# Mutating a nanobody against a DUF306 domain-containing protein

The target is a DUF306 domain-containing protein from Roseobacteraceae.

Target sequence: MSVRQDLHILQGATWQFSFVYLDGEGAAVDVSNYEGRLAIRADFSSSTEAYLTSTGGEVDGSITLGADGTVTLAMTAQDTTGLLDDLSELLVFGDMAYRAERFVEFIYDLKLIGDGTTVRALQGKVIVEREVTR

Starting nanobody, numbered sequentially: QVQLQESGGGLVQPGGSLRLSCAASGSTSSIYSMGWYRQDPGKGRELVALITSDGSTYYAGSVKGRFTISRDNAKNTVYLEMSSLKPEDTAVYYCNASISDTPLLIYAFWGQGTQVTVSS

Computed backbone of the complex, before any changes:
Amino acid sequence: MSVRQDLHILQGATWQFSFVYLDGEGAAVDVSNYEGRLAIRADFSSSTEAYLTSTGGEVDGSITLGADGTVTLAMTAQDTTGLLDDLSELLVFGDMAYRAERFVEFIYDLKLIGDGTTVRALQGKVIVEREVTR
Amino acid sequence: QVQLQESGGGLVQPGGSLRLSCAASGSTSSIYSMGWYRQDPGKGRELVALITSDGSTYYAGSVKGRFTISRDNAKNTVYLEMSSLKPEDTAVYYCNASISDTPLLIYAFWGQGTQVTVSS
């Protein structure tokens, strides 16, 4: 069962979040050979997504997986600056005149793939705070 | 370095009120926003409320209308006024501080937590 963990990302700042992946006995799992993937969306029906991965490519941030069980999620300042652009279609939803909100809510989950299984390690909300100073 | 000290938790009946406080000390001029998370045993942390240095606020939908976050910049203290408390608000409440301008979001700036228990 995945763990609820809400995340707070300040747009324009470097962002990092780390945890240790544990098995059912509470022991750290060597995840260095796992693959990690984190998806962010406004809701389930949104076609616009942001991704962090352990495998690189054209993504919105990175995941580092360690032999000691440490999982680190990271976005550079450039990544966090562009995050709302990647998700911007969600800011104009509906017929109402839209204004840039200081805080924007998204949902996410983190999957770890290894040992022949896929596990949703974390899930929750991502609260993106717009920067005031540009 | 920032140190955070929570207080104000306790046992209260449903419908009751509590005020949580979080005093920040150390390098407090680098704090951009402060907030409250809550955690049941064996679960992760839910973001409850945030307040920025300029006074903008965020509330989780589950507490909007019942909780109010505020800050006193002269005291480097943030408050969570909780009203109309429900049993599902029972949790350890943790204060968190986010540092602007750092190349690293500071993961470990958390208080020790204060227990809120809502039961009849």

All structures here are computed, so every effect on binding is a prediction rather than a measurement.

## Y32N

Y32N is predicted to improve binding. In the binder's CDR1, Tyr32 lies against the target's Leu10 and Glu129 and hydrogen-bonds to its Arg102 and Glu129. The smaller Asn32 only grazes Leu10, so the contacts do not explain the gain. This design becomes the baseline.

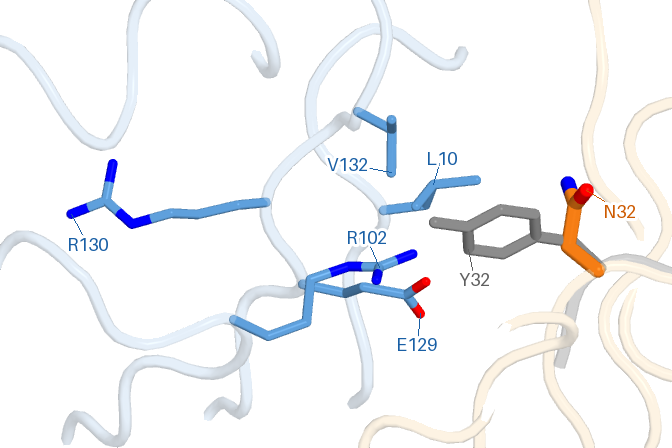
Y32N, with the old side chain gray, the new one orange, and target residues, including Leu10, Arg102 and Glu129, blue. Dashes in these pictures mark polar contacts in a single prediction; the description keeps to bonds found in a majority of the models.

## Y58L

The modeled interface with Y58L is far worse than the baseline's. Tyr58, in CDR2, rests on the target's Phe103 and Ile127 and hydrogen-bonds to its Glu105. Leucine remains hydrophobic but lacks both ring and hydroxyl, and no reliable binding pose emerges. Either feature could matter.

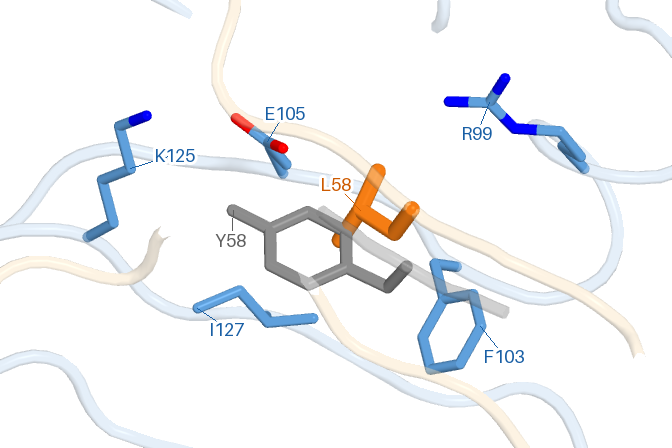
Y58L with target residues including Phe103, Glu105 and Ile127.

## L50N

L50N falls far below the baseline in predicted binding. Leu50, in CDR2, sits against the target's His8 and Phe103, whereas the asparagine variant cannot be placed with confidence. A polar amide is probably a poor substitute for a hydrocarbon against these rings.

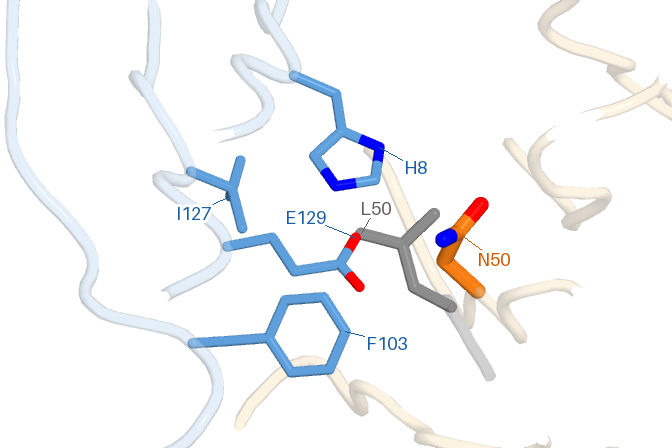
L50N with the target's His8, Phe103, Ile127 and Glu129.

## T102S

The modeled interaction is essentially unaffected by T102S. Neither threonine nor serine at this CDR3 position touches the target consistently, so removing a methyl group appears to cost little. The baseline keeps Thr102.

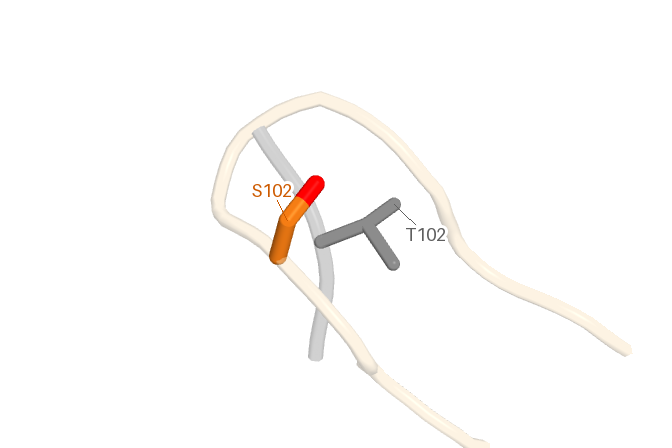
T102S, with no target residue near enough to be drawn.

## Y58F

Predicted affinity drops sharply with Y58F. Phenylalanine keeps the ring that meets the target's Phe103 and Ile127, yet the pose becomes uncertain. Because only the hydroxyl is removed, its hydrogen bond to the target's Glu105 is likely important.

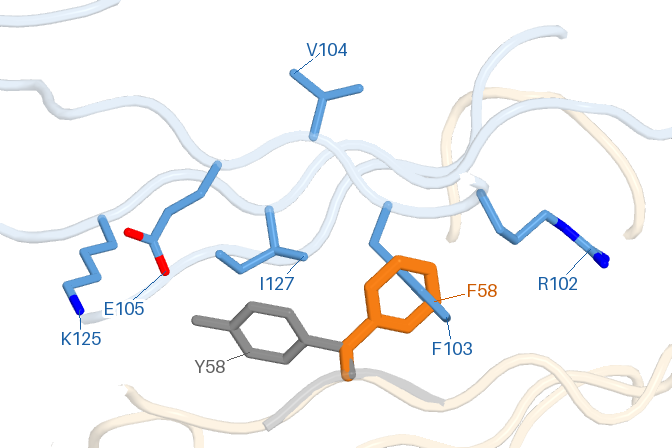
Y58F laid onto the earlier design's pose, with target residues including Phe103, Glu105 and Ile127.

## Y58N

According to the prediction, Y58N makes the binder much worse at holding the target, and no dependable pose is found. Asparagine can donate a hydrogen bond, but it is probably too short to reach the target's Glu105 while covering Phe103 and Ile127. Polarity alone seems insufficient.

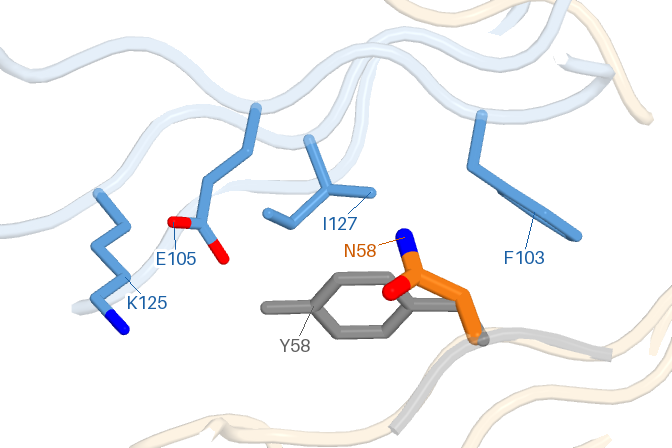
Y58N laid onto the earlier design's pose, with the target's Phe103, Glu105, Lys125 and Ile127.

## S33F+T52M+L104F

S33F+T52M+L104F behaves as a severely compromised binder in the model. In the baseline, Ser33 (CDR1) hydrogen-bonds to the target's Glu129, Thr52 (CDR2) contacts its Arg102 and Phe103, and Leu104 (CDR3) brushes its Thr14. All three replacements are larger, and the variant has no trustworthy pose. Crowding or the loss of serine's hydrogen bond could be responsible, but no single mutation can be blamed.

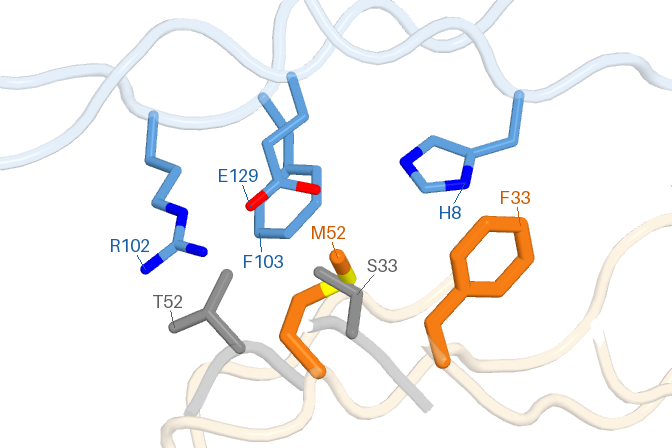
S33F and T52M with the target's His8, Arg102, Phe103 and Glu129.

## N32R

The interface predicted for N32R is much poorer than the baseline's. Asn32 makes only glancing contact with the target's Leu10, yet arginine here leaves the pose unresolved. A long, charged side chain may be hard to accommodate beside that leucine, though the contacts do not establish a cause.

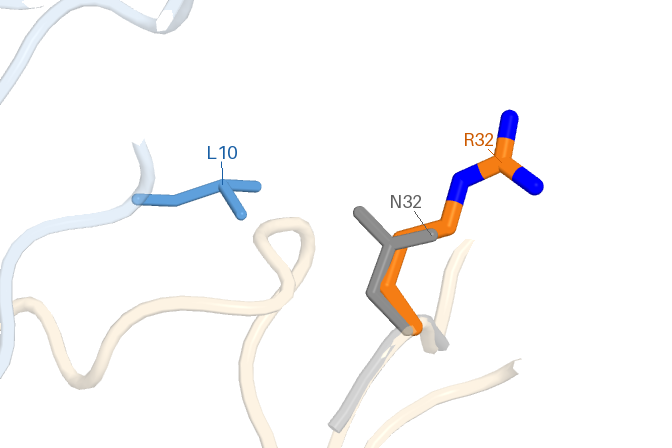
N32R laid onto the earlier design's pose, with the target's Leu10.

## S33H

S33H underperforms the baseline by a wide predicted margin. Like serine, histidine hydrogen-bonds to the target's Glu129, and it also presses against His8 and Glu129. The binder's Tyr58 gains packing with the target's Glu105, while its Thr52 loses contact with the target's Arg102. The larger ring may disturb the surrounding fit, outweighing its added contacts.

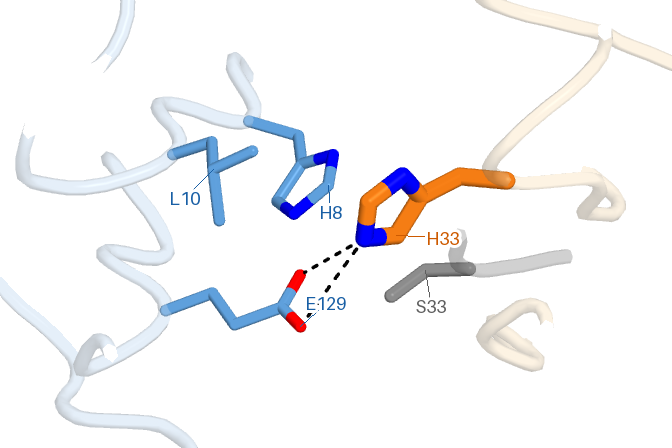
S33H with the target's His8, Leu10 and Glu129.

## Y58W

The modeled interaction benefits from Y58W. Tryptophan retains tyrosine's contacts with the target's Phe103 and Ile127 and its hydrogen bond to Glu105, and now packs against Glu105 too. Elsewhere, the binder's Leu50 reaches the target's Ile127, and its Ser98 hydrogen-bonds to the target's His8.

Tryptophan and tyrosine both pair a broad aromatic face with a hydrogen-bond donor. Leucine, phenylalanine and asparagine each lack at least one, which suggests that this site needs both. Trp58 joins Asn32 in the baseline.

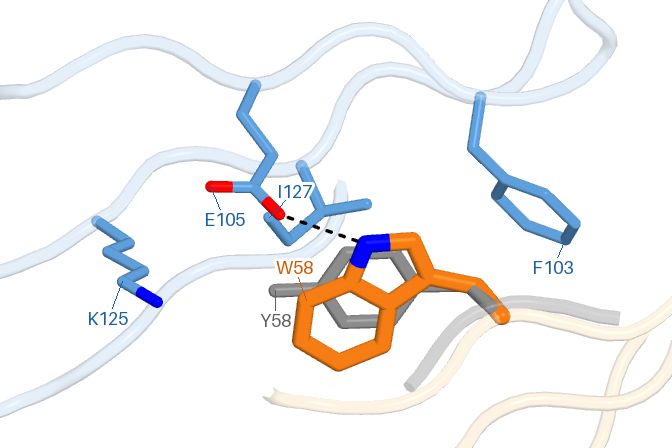
Y58W with the target's Phe103, Glu105, Lys125 and Ile127.

## S98L+S100G+I106V

Predicted affinity increases with S98L+S100G+I106V, all in CDR3. Leu98 trades serine's hydrogen bond to the target's His8 for packing against it. Val106 meets the target's Ala13, where isoleucine had no consistent partner, and position 100 has no lasting contact before or after. The binder's Thr102 also settles against the target's Leu10 and Ala13.

The loop may now fit this nonpolar surface better, although the mutations cannot be credited separately. All three enter the baseline.

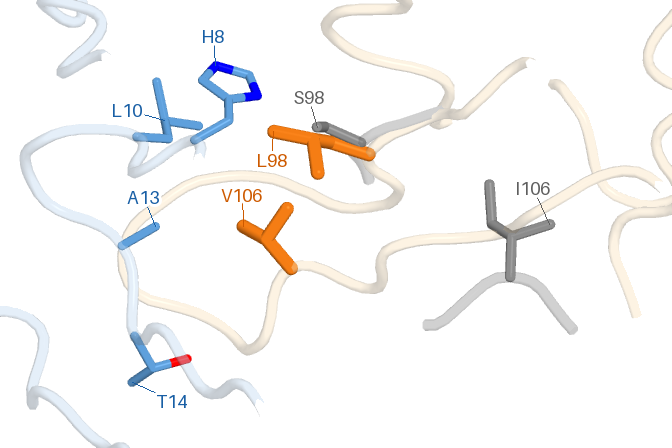
S98L and I106V, with the old binder laid onto the new pose, beside the target's His8, Leu10, Ala13 and Thr14.

## W58Y+G100S+V106I

According to the prediction, W58Y+G100S+V106I weakens the binder's hold. The restored Tyr58 contacts the target's Phe103 and Ile127 but loses both packing and hydrogen bonding with Glu105. Ser100, like glycine, has no regular partner, and Ile106 touches the target's Leu10 as well as Ala13.

The binder's Leu50 leaves the target's Ile127, and its Thr102 leaves Leu10 and Ala13. New backbone hydrogen bonds to the target's Gln5 and Thr14 apparently do not compensate. The result agrees with a preference for Trp58 without isolating it, and the baseline stands.

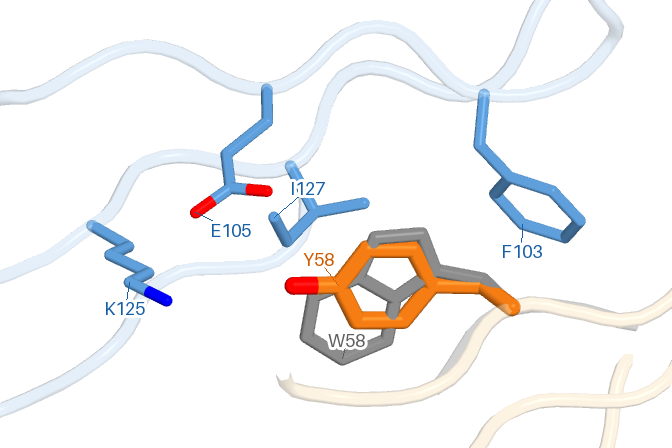
W58Y with the target's Phe103, Glu105, Lys125 and Ile127.

## W58A

W58A is modeled as a badly impaired binder, with no convincing pose. A methyl group can neither cover the target's Phe103 and Ile127 nor hydrogen-bond to its Glu105, consistent with a need for an aromatic donor here.

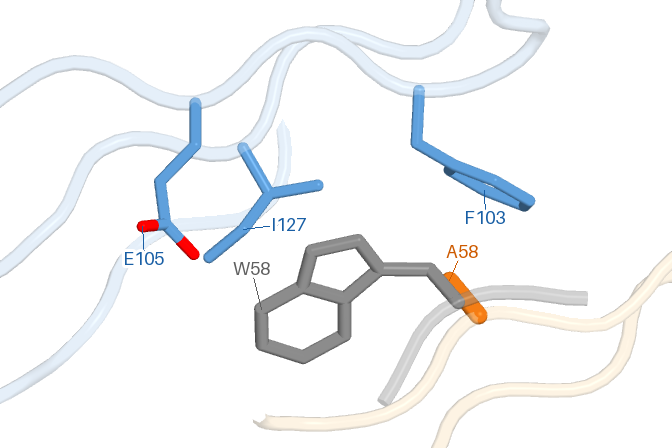
W58A with the target's Phe103, Glu105 and Ile127.

## S56E+T102H+V106L

The predicted interface for S56E+T102H+V106L is about as good as the baseline's. In CDR2, Glu56 rests against the target's Arg102 as serine does, forming no salt bridge despite its charge. Leu106 preserves the contact with the target's Ala13, while His102 gives up threonine's contacts with the target's Leu10, Gly12 and Ala13.

The binder's Leu104 gains a backbone hydrogen bond to the target's Thr14 and contact with Ala77, while its Glu46 leaves the target's Arg4. Gains and losses may cancel, and the baseline is retained.

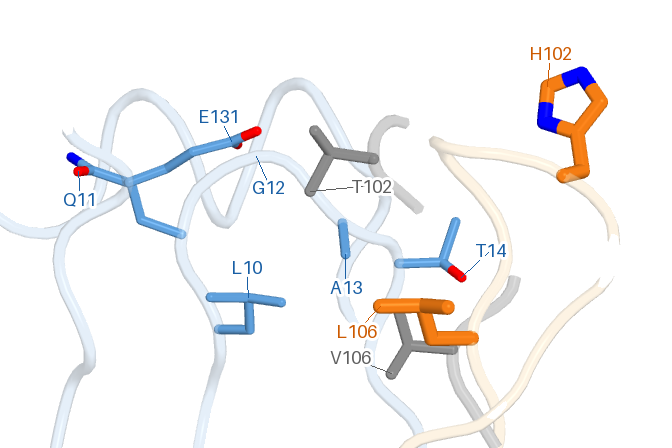
T102H and V106L with target residues including Leu10, Gly12, Ala13 and Thr14.

## L105F

L105F roughly matches the baseline in predicted binding. In CDR3, phenylalanine lies against the target's Thr14, which leucine only skims. The binder's Leu98 reaches the target's Leu10, and backbone hydrogen bonds form to the target's Gln5 and Thr14. However, the binder's Thr102 loses Leu10 and Ala13, and its Glu46 loses Arg4. The ring seems to redistribute contacts without net benefit, so Leu105 stays.

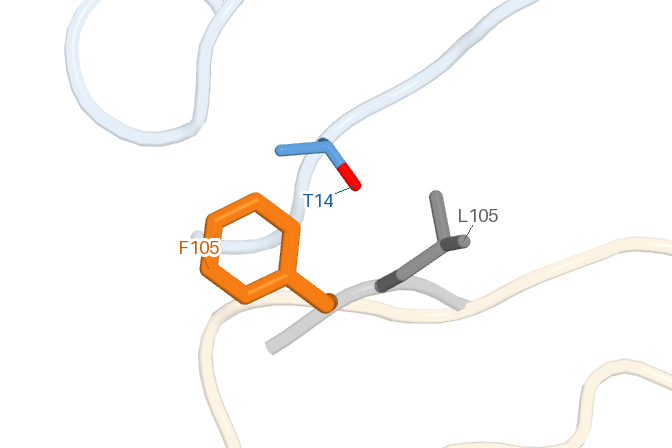
L105F with the target's Thr14.

## The final design

The best design is Y32N+Y58W+S98L+S100G+I106V. It has a confidently modeled interface and is predicted to bind far better than the starting nanobody.

Final sequence: QVQLQESGGGLVQPGGSLRLSCAASGSTSSINSMGWYRQDPGKGRELVALITSDGSTWYAGSVKGRFTISRDNAKNTVYLEMSSLKPEDTAVYYCNALIGDTPLLVYAFWGQGTQVTVSS

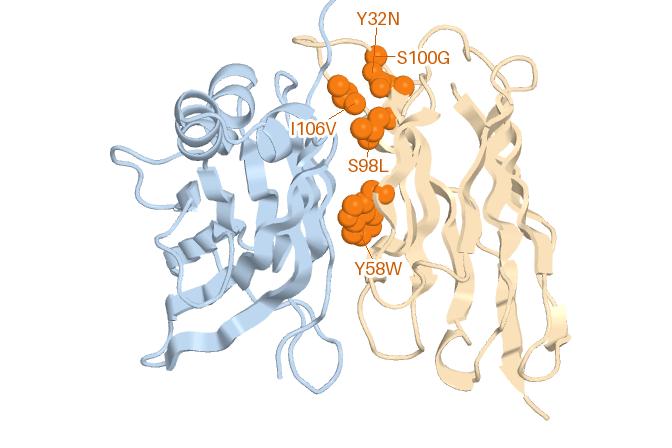
The final complex, with the target pale blue, the binder pale orange and the mutated side chains as orange spheres.

## What this target wants

The predictions favor a large aromatic hydrogen-bond donor at binder position 58, preferably tryptophan, facing the target's Phe103, Glu105 and Ile127. Beside it, they favor hydrophobic Leu50 against the target's His8, Phe103 and Ile127. In CDR1, they favor a compact asparagine at 32 and a small serine at 33, the latter bonding to the target's Glu129.

In CDR3, Leu98, Gly100 and Val106 are favored as a set, with Leu98, Thr102 and Val106 contacting the target between His8 and Ala13. Positions 102, 105 and 106 appear to allow some variation.

The final model also relies on backbone hydrogen bonds from framework residues Gly44, Arg45 and Leu47 to the target's Arg4 and Asp6, and on a salt bridge from the binder's Asp54 to the target's Arg102. None of these binder residues is tested by mutation.

The predictions argue against small or nonaromatic residues at 58, an aromatic without a donor there, asparagine at 50, arginine at 32 and bulk at 33.